Mutating a minibinder against RNA polymerase subunit sigma-24

The target was RNA polymerase subunit sigma-24 from Alteromonadaceae: MFRQYRQTGDTAALSALYDQHSNNLYYYLLVMSDPITAADVTQKVWLKIIESCHDYQDKGRFQAWLFTIGHRMLIDEFRANKRWQADTDPDTLGAPLLTNIDTSDFHQLLKQLPFAQREAFSLQQEGFSLQDIATICSVPVETVKTRLRYARNTLRKHWKES

The starting binder was: MRRRRRASDDELQREAELAAAVYFVIQYEDDEEDYFEALREFLARFRRRFDEIGLDLDDAKEYVREVFRRFARDERE

Structure prediction before any mutation:
């Protein structure tokens, strides 16, 4: 029963942003976690945006803002569940042997990267600049470059050893 | 506003994009600083091609294979 025409323009704009960005956010979170966590964090992100939509100012960077919120909520979810520590332990990030690669296996390939490498590579795949990735992850640009260099080296190693 | 694409179509596009990114990264031989921008430009071109041909997975898979053949041919030189 709320004022439908007062929100019709805002509802259409929000629906368009959801249609344009929600799947990309979900698949990024899926690569970084699991289907249950990815779905939960995606929903929480969009609820937060809906609650803030009348205060939102388009600075031309909505996708970076969206992923910053998503990244923050994912990390908070991991801290609440203690999974963050296990995923970042270098001793638990052994390199699985890859024998055959096709398009259906690429999510598994990415999940075999150490978390920091996987995060940086996945955000670069989304088309974010080095500066945007640094902002999303709250790290210096040089740290992003180092993570991307290691991700490339890890992927090349897995490819040659298969 | 166009109807939202089916979830299975979006998954296939994401898989093709991941495959393209991995193949590019493995084959790219230039300086690592140049690789960051080269990958970004490559994926932008890949997505434009995807939009031109629609959501047909066979066409997307063939485009990824075509890109990979170009890199393999360049390595023979």

All structures and outcomes described here were predicted by computation at the binding interface, not measured.

Step 1. The binder's glutamate 15 went to aspartate, arginine 40 to lysine and arginine 47 to glutamate. Glu15 had rested on target His107, and the arginines had hydrogen-bonded to the target backbone at Gly127 and Gln125. This binder was a weaker predicted hit than the starting design. It could not be placed reliably, so lost backbone bonds are only a possible explanation.

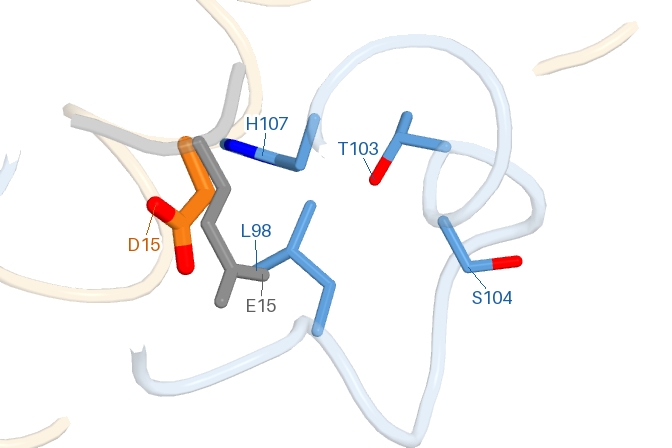
Glutamate 15 to aspartate, with the old side chain gray, the new one orange, and target residues including Thr103 and His107 blue. Here and below, any dashes link polar atoms that lie close in one sampled model; some don't hold up in repeat predictions, and the text doesn't count them.

Step 2. Glutamate 15 to aspartate was combined with leucine 18 to alanine and glutamate 33 to serine. Glu15 had touched target His107, Leu18 had nestled among target Phe106, His107, Leu110 and Gln125, and Glu33 had paired with target Lys145. Under these mutations, predicted binding was far worse. No dependable pose emerged, but truncating such a well-surrounded leucine plausibly left a cavity.

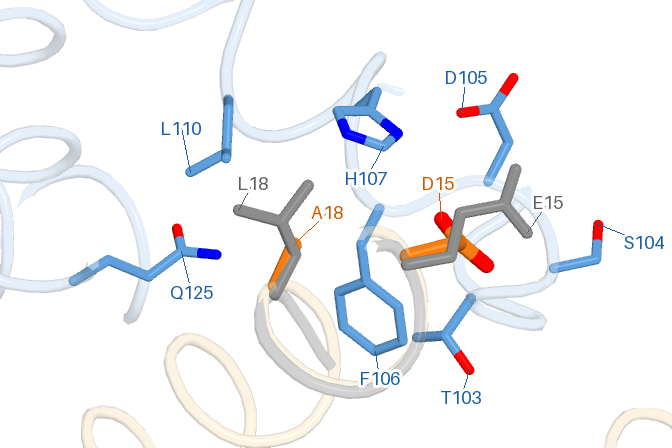
Leucine 18 to alanine and glutamate 15 to aspartate, beside target Phe106, His107, Leu110 and Gln125.

Step 3. Glutamate 15 to aspartate came with valine 22 to isoleucine and arginine 49 to glutamate. Glu15 had lain against target His107 and Val22 against target Phe106, while Arg49 had no regular partner. Compared with the starting design, the variant was predicted to bind better, and all three mutations were carried forward. Asp15 hydrogen-bonded to target His107, and the larger Ile22 added target Leu109 and Phe121. Either could have helped, and the aspartate alone was unlikely to explain the earlier losses.

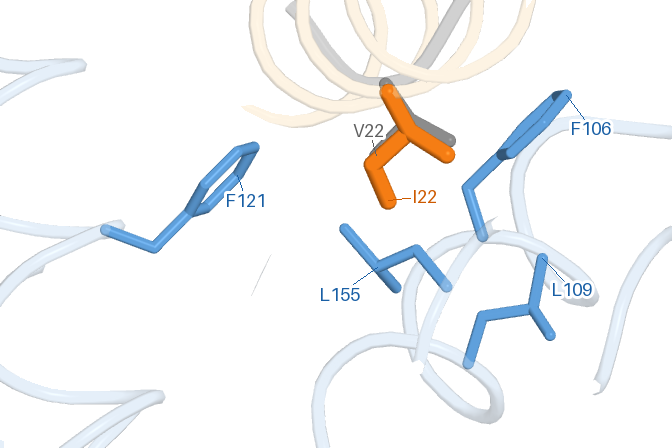
Valine 22 to isoleucine, among target Phe106, Leu109, Phe121 and Leu155.

Step 4. Glutamate 32 went to aspartate, arginine 40 to lysine and arginine 65 to glutamate. Only Arg40, in helix 2, had engaged the target, at Gly127 and Ser129. The binder was a comparable predicted hit to the best design so far and was not kept. Lys40 gave up those contacts, and Asp32 only grazed target Arg149 and Arg152, suggesting that Arg40 was dispensable or its loss was offset.

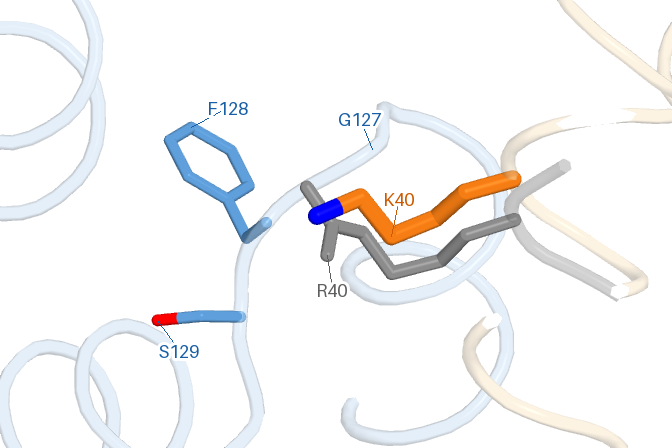
Arginine 40 to lysine, near target Gly127, Phe128 and Ser129.

Step 5. Isoleucine 26 went to leucine and aspartate 30 to glycine. Ile26 had lain against target Leu155, Arg156 and Trp159, with a backbone hydrogen bond to Arg156; loop residue Asp30 had a similar bond with target Arg152. With these mutations, modelled binding was essentially unaffected, and neither was retained. Both bonds and the Leu155 contact disappeared, but a new backbone bond between binder Val25 and target Arg156 may have compensated.

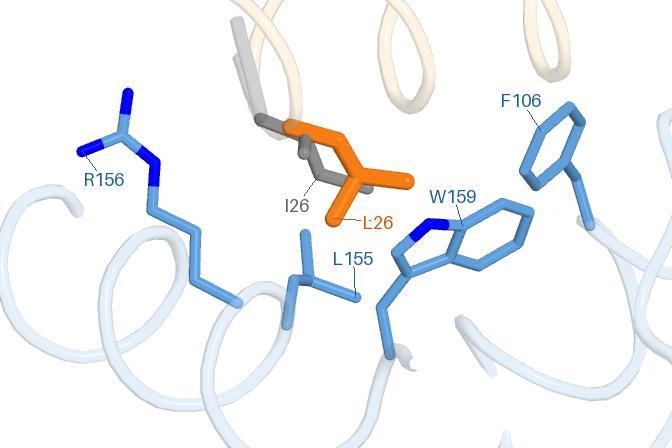
Isoleucine 26 to leucine, beside target Leu155, Arg156 and Trp159.

Step 6. In helix 2, alanine 44 went to arginine and phenylalanine 46 to histidine. Neither had touched the target consistently. Set against the best design so far, the variant's predicted binding was far worse. It had no trustworthy pose, and contacts do not explain the loss; the more polar side chains may have disturbed the binder's own packing.

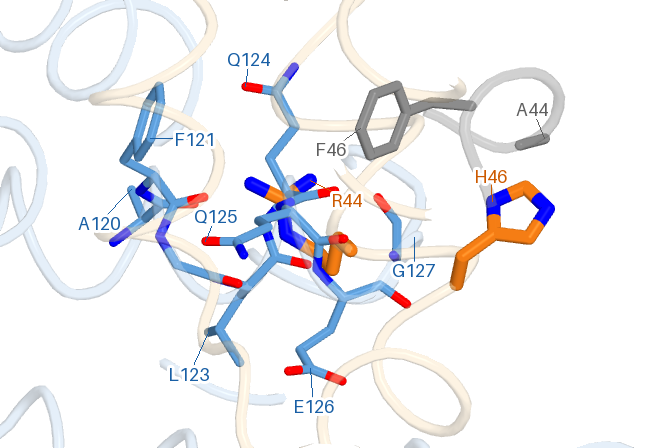
Phenylalanine 46 to histidine and alanine 44 to arginine, laid onto the earlier design's pose, with target Ala120 through Phe128.

Step 7. Arginine 14 went to histidine and isoleucine 22 to tyrosine. Arg14 had bonded to target Asn24, leaned on Tyr27 and formed a salt bridge with Glu126; Ile22 had touched target Phe106, Leu109 and Phe121. This binder was a weaker predicted hit. In a shifted pose, His14 kept only target Tyr27, while Tyr22 exchanged target Phe121 for Leu155 and Trp159. The missing salt bridge or the ring's bulk could have been responsible.

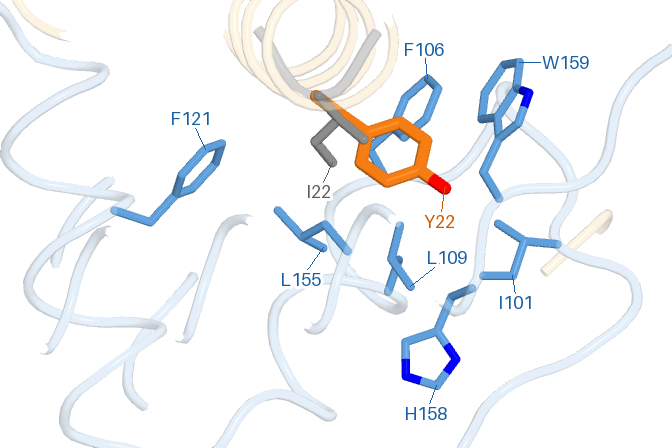
Isoleucine 22 to tyrosine, among target Phe106, Leu109, Phe121, Leu155 and Trp159.

Step 8. Aspartate 30 went to tryptophan, arginine 47 to tyrosine and arginine 65 to leucine. Asp30 and Arg47 had made backbone-mediated bonds with target Arg152 and Gln125, and Arg65 had no steady partner. Under these mutations, computed binding was worse. The pose moved, with Trp30 against target Arg152, Leu65 against target Phe106 and Tyr47 disengaged. The added packing apparently did not repay the lost hydrogen bonds.

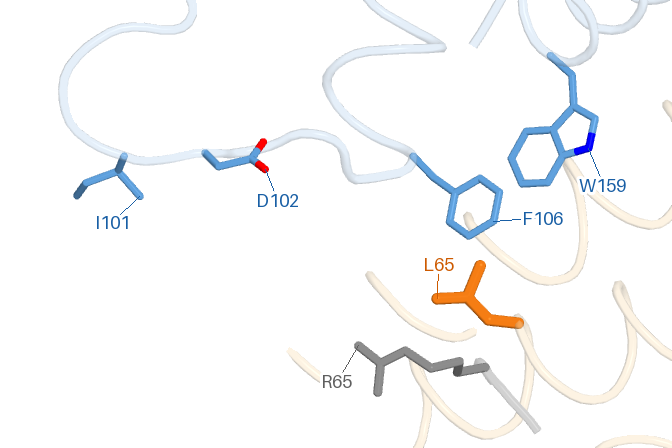
Arginine 65 to leucine, near target Ile101, Asp102, Phe106 and Trp159.

Step 9. Alanine 16 went to leucine, glutamine 27 to methionine and aspartate 58 to glutamate, the first two in helix 1 and the last in helix 3. None had held a lasting target contact. Against the best design so far, predicted binding was judged better, and all three were kept. Met27 reached target Trp159, and a shift in pose brought binder Phe46 onto target Phe106 and binder Glu17 onto target Gln125. Covering more aromatic surface probably helped, though no single mutation can be credited.

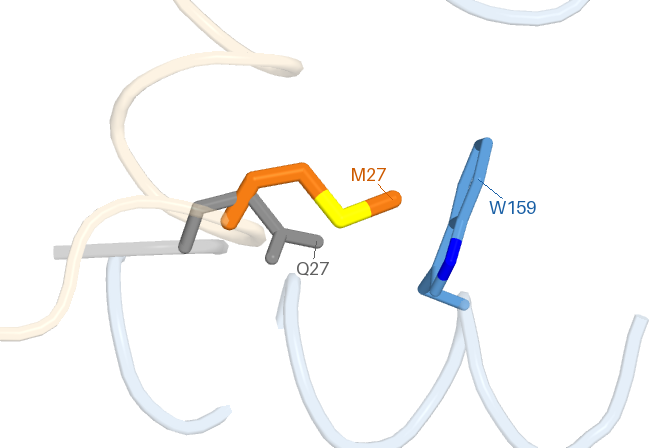
Glutamine 27 to methionine, beside target Trp159.

Step 10. Glutamate 11 went to tyrosine, phenylalanine 46 to methionine and glutamate 77 to lysine. Glu11 had touched target Tyr27, Phe46 had touched target Phe106, and the terminal Glu77 had sat near the like charge of target Glu142. The binder was modelled as a weaker hit. The pose shifted, Tyr11 turned to target Asn23 and Tyr26, and neither Met46 nor Lys77 held the target. Lost packing on target Phe106 may have outweighed any relief of repulsion.

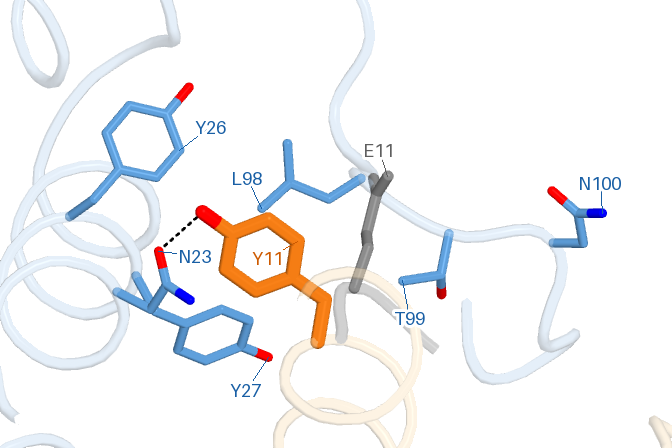
Glutamate 11 to tyrosine, near target Asn23, Tyr26 and Tyr27.

Step 11. Alanine 21 went to isoleucine and glutamate 77 to glutamine. Ala21 had sat against target Phe121, and Glu77 near target Glu142. With this pair, predicted binding was far worse. Gln77 merely brushed target Leu130. Ile21 still touched target Phe121, but binder Ile22 and Val25 both lost that ring, suggesting that the branched side chain wedged its neighbours away.

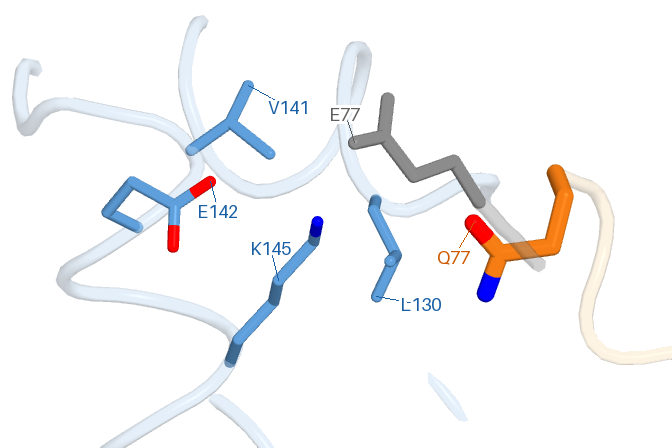
Glutamate 77 to glutamine, near target Leu130, Val141, Glu142 and Lys145.

Step 12. Glutamate 11 went to aspartate, isoleucine 26 to alanine and phenylalanine 46 to methionine. Their target partners had been Tyr27 for Glu11; Leu155, Arg156 and Trp159 for Ile26; and Phe106 for Phe46. Compared with the best design so far, the variant was predicted to bind far worse. The pose shifted, Asp11 and Met46 disengaged, and Ala26 kept only target Trp159. Thinning three contact patches at once was the likely cause.

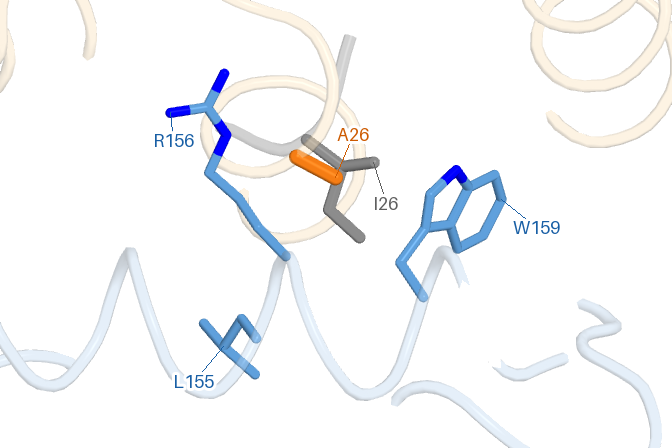
Isoleucine 26 to alanine, beside target Leu155, Arg156 and Trp159.

Step 13. Isoleucine 22 went back to valine, aspartate 74 to leucine and glutamate 77 to glutamine. Ile22 had contacted target Phe106, Leu109, Phe121 and Leu155; in the tail, Asp74 had grazed target Gln124 and Leu130, and Glu77 had neighboured target Glu142. The binder was a comparable predicted hit and was not adopted. Val22 lost only target Leu109, Leu74 found target Leu148, and Gln77 had no steady partner. Either valine was adequate here or the tail made up the difference.

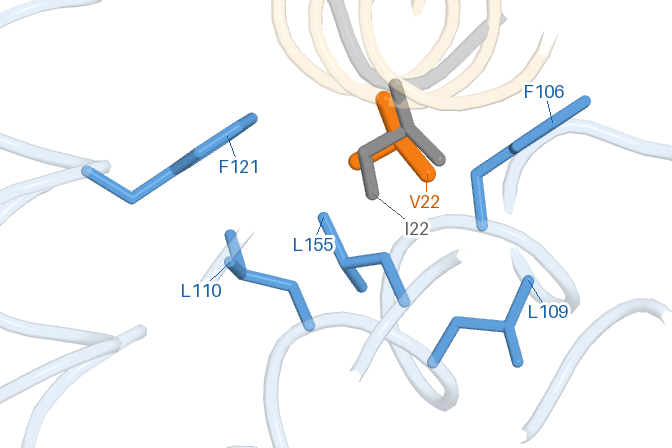
Isoleucine 22 to valine, among target Phe106, Leu109, Phe121 and Leu155.

Step 14. Glutamate 11 went to arginine and arginine 14 to lysine. Both had rested on target Tyr27, and Arg14 had also bonded to target Asn24 and Glu126. Under these mutations, predicted binding was better, and both were carried forward. Those contacts survived, Lys14 added packing against target Asn24, and binder Asp15 and Glu17 gained hydrogen bonds to target Tyr27 and Gln125, respectively. The extra positive charge may have suited the neighbourhood of target Glu126, although the mutations were never separated.

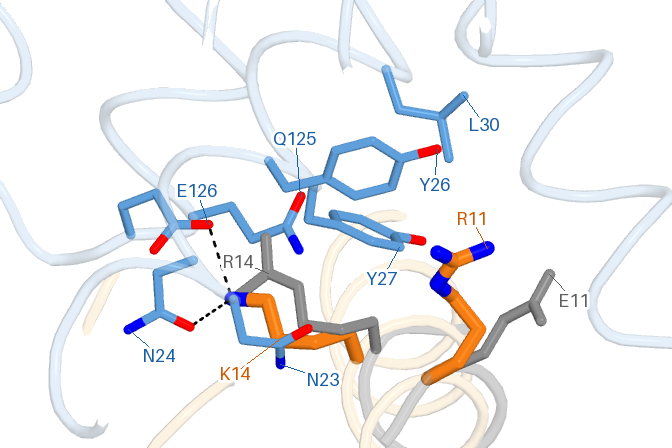
Arginine 14 to lysine and glutamate 11 to arginine, near target Asn24, Tyr27 and Glu126.

Step 15. Leucine 18 went to methionine and phenylalanine 71 to leucine. Leu18 had touched target His107, Leu110 and Gln125, and Phe71, in helix 3, had covered target Phe121, Gln124 and Gln125. Against the best design so far, computed binding was judged worse. Met18 traded target His107 for Phe121 and Ser122, while Leu71 scarcely reached the two glutamines. Loss of the broad ring, and of binder Glu17's bond to target Gln125, probably loosened this patch.

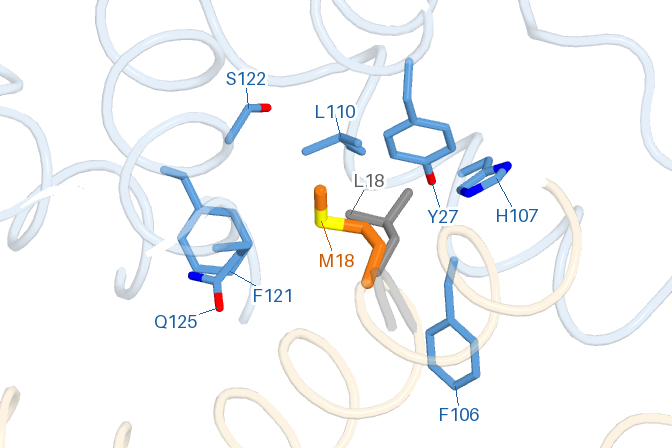
Leucine 18 to methionine, among target His107, Leu110, Phe121, Ser122 and Gln125.

Step 16. Aspartate 30 went to glycine and phenylalanine 46 to histidine. By now Asp30 had no consistent partner, whereas Phe46 lay on target Asp102, Thr103 and Phe106. This binder was a far weaker predicted hit. The pose changed and His46 left the target. Since Gly30 had been tolerated in step 5, and His46 also featured in the large loss of step 6, the histidine was the likelier cause.

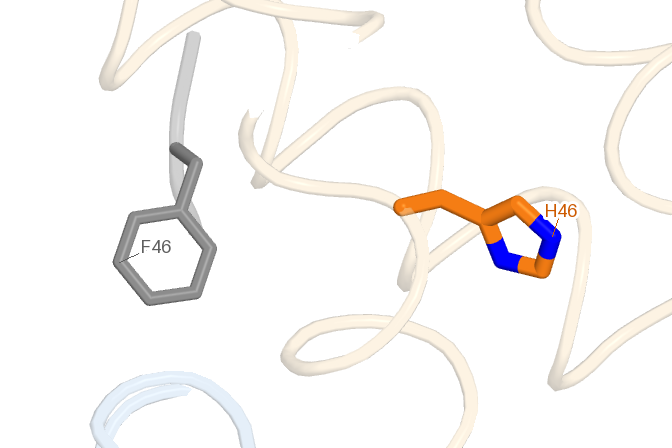
Phenylalanine 46 to histidine, with the old binder laid onto the new pose and no target residue close enough to draw.

Step 17. Isoleucine 26 went to leucine and glutamate 75 to leucine. Ile26 had contacted target Leu155, Arg156 and Trp159, while Glu75 had no regular contact. With these mutations, modelled binding was worse. Leu26 kept all three partners and Leu75 reached target Arg152, though binder Ile22 lost target Leu155. These small changes do not clearly explain the result.

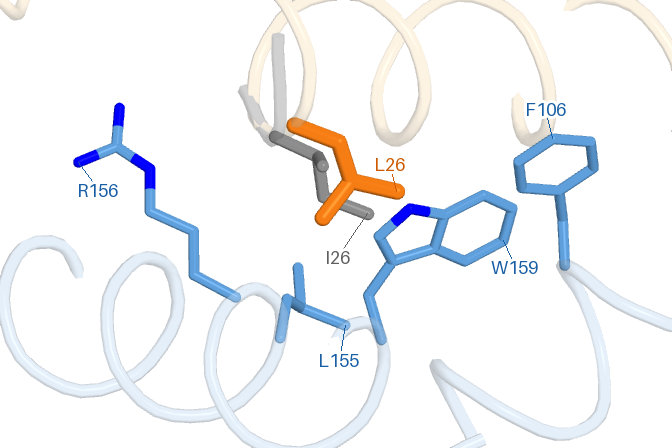
Isoleucine 26 to leucine, with target Phe106, Leu155, Arg156 and Trp159.

Step 18. Aspartate 10 went to arginine, leucine 18 to methionine and aspartate 31 to glycine. Asp10 had skimmed target Asn23, Leu18 had met target His107, Leu110 and Gln125, and Asp31 had no steady partner. Compared with the best design so far, the variant was predicted to bind worse. Arg10 settled against target Asn23, and Met18 again left target His107, spreading to Tyr27, Phe121 and Ser122. Leucine's compact shape may fit better, but methionine was never tried alone.

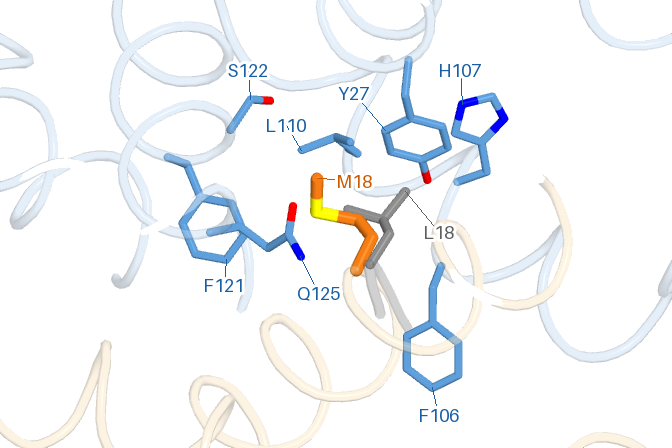
Leucine 18 to methionine, with target Tyr27, His107, Leu110, Phe121 and Gln125.

Step 19. Tyrosine 23 went to phenylalanine and arginine 70 to asparagine. Tyr23 had touched target Leu98, Phe106 and Trp159; Arg70 had bonded to the backbone of target Gln125 and lain along Gly127. The binder was a weaker predicted hit. Phe23 retained only target Phe106, and Asn70, presumably too short, lost hold of the target. Either loss could have mattered.

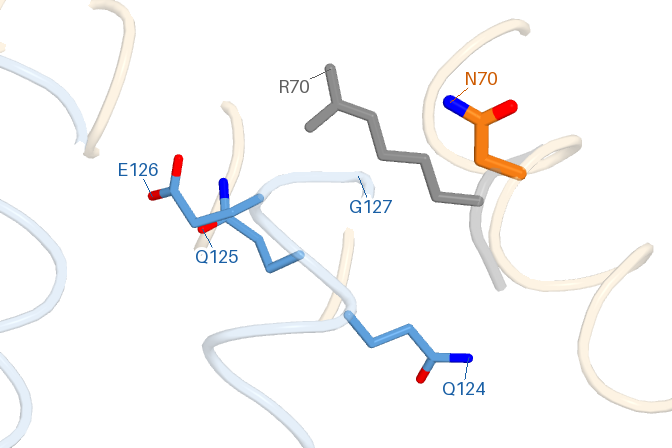
Arginine 70 to asparagine, near target Gln124, Gln125, Glu126 and Gly127.

The best design overall came from step 14, combined the mutations of steps 3, 9 and 14, and was predicted to bind far better than the start, with a confidently modelled interface. Its sequence was: MRRRRRASDDRLQKDLELAAAIYFVIMYEDDEEDYFEALREFLARFRREFDEIGLDLEDAKEYVREVFRRFARDERE

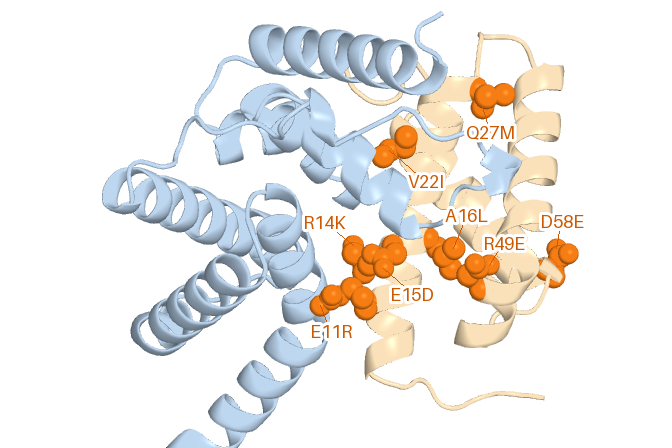
The whole final complex, with the target pale blue, the binder pale orange and side chains that differ from the start as orange spheres.

The predictions favored a hydrophobic face on binder helix 1, laid across target Phe106, Leu110, Phe121, Leu155 and Trp159. That face did best with leucine at 18, a small alanine at 21, isoleucine or perhaps valine at 22, tyrosine at 23 and isoleucine at 26, alongside the unvaried Val25. Aromatic rings from the other helices flanked it, with binder Phe46 on target Phe106 and binder Phe71 on target Phe121.

At the polar edge, the models favored binder Arg11 over target Tyr27, a long positive side chain at 14 for target Asn24 and Glu126, and aspartate at 15 to hydrogen-bond with target Tyr27 and His107. They also favored an arginine reaching the backbone of target Gln125, supplied by binder Arg47 at the start and Arg70 at the end.

The predictions argued against bulk at binder position 21, tyrosine at 22, alanine at 18 or 26, methionine at 18, shorter side chains at 70 or 71, and histidine or methionine at 46. Because every step combined mutations, these preferences remain inferences, with the repeated losses at position 46 giving the most consistent evidence.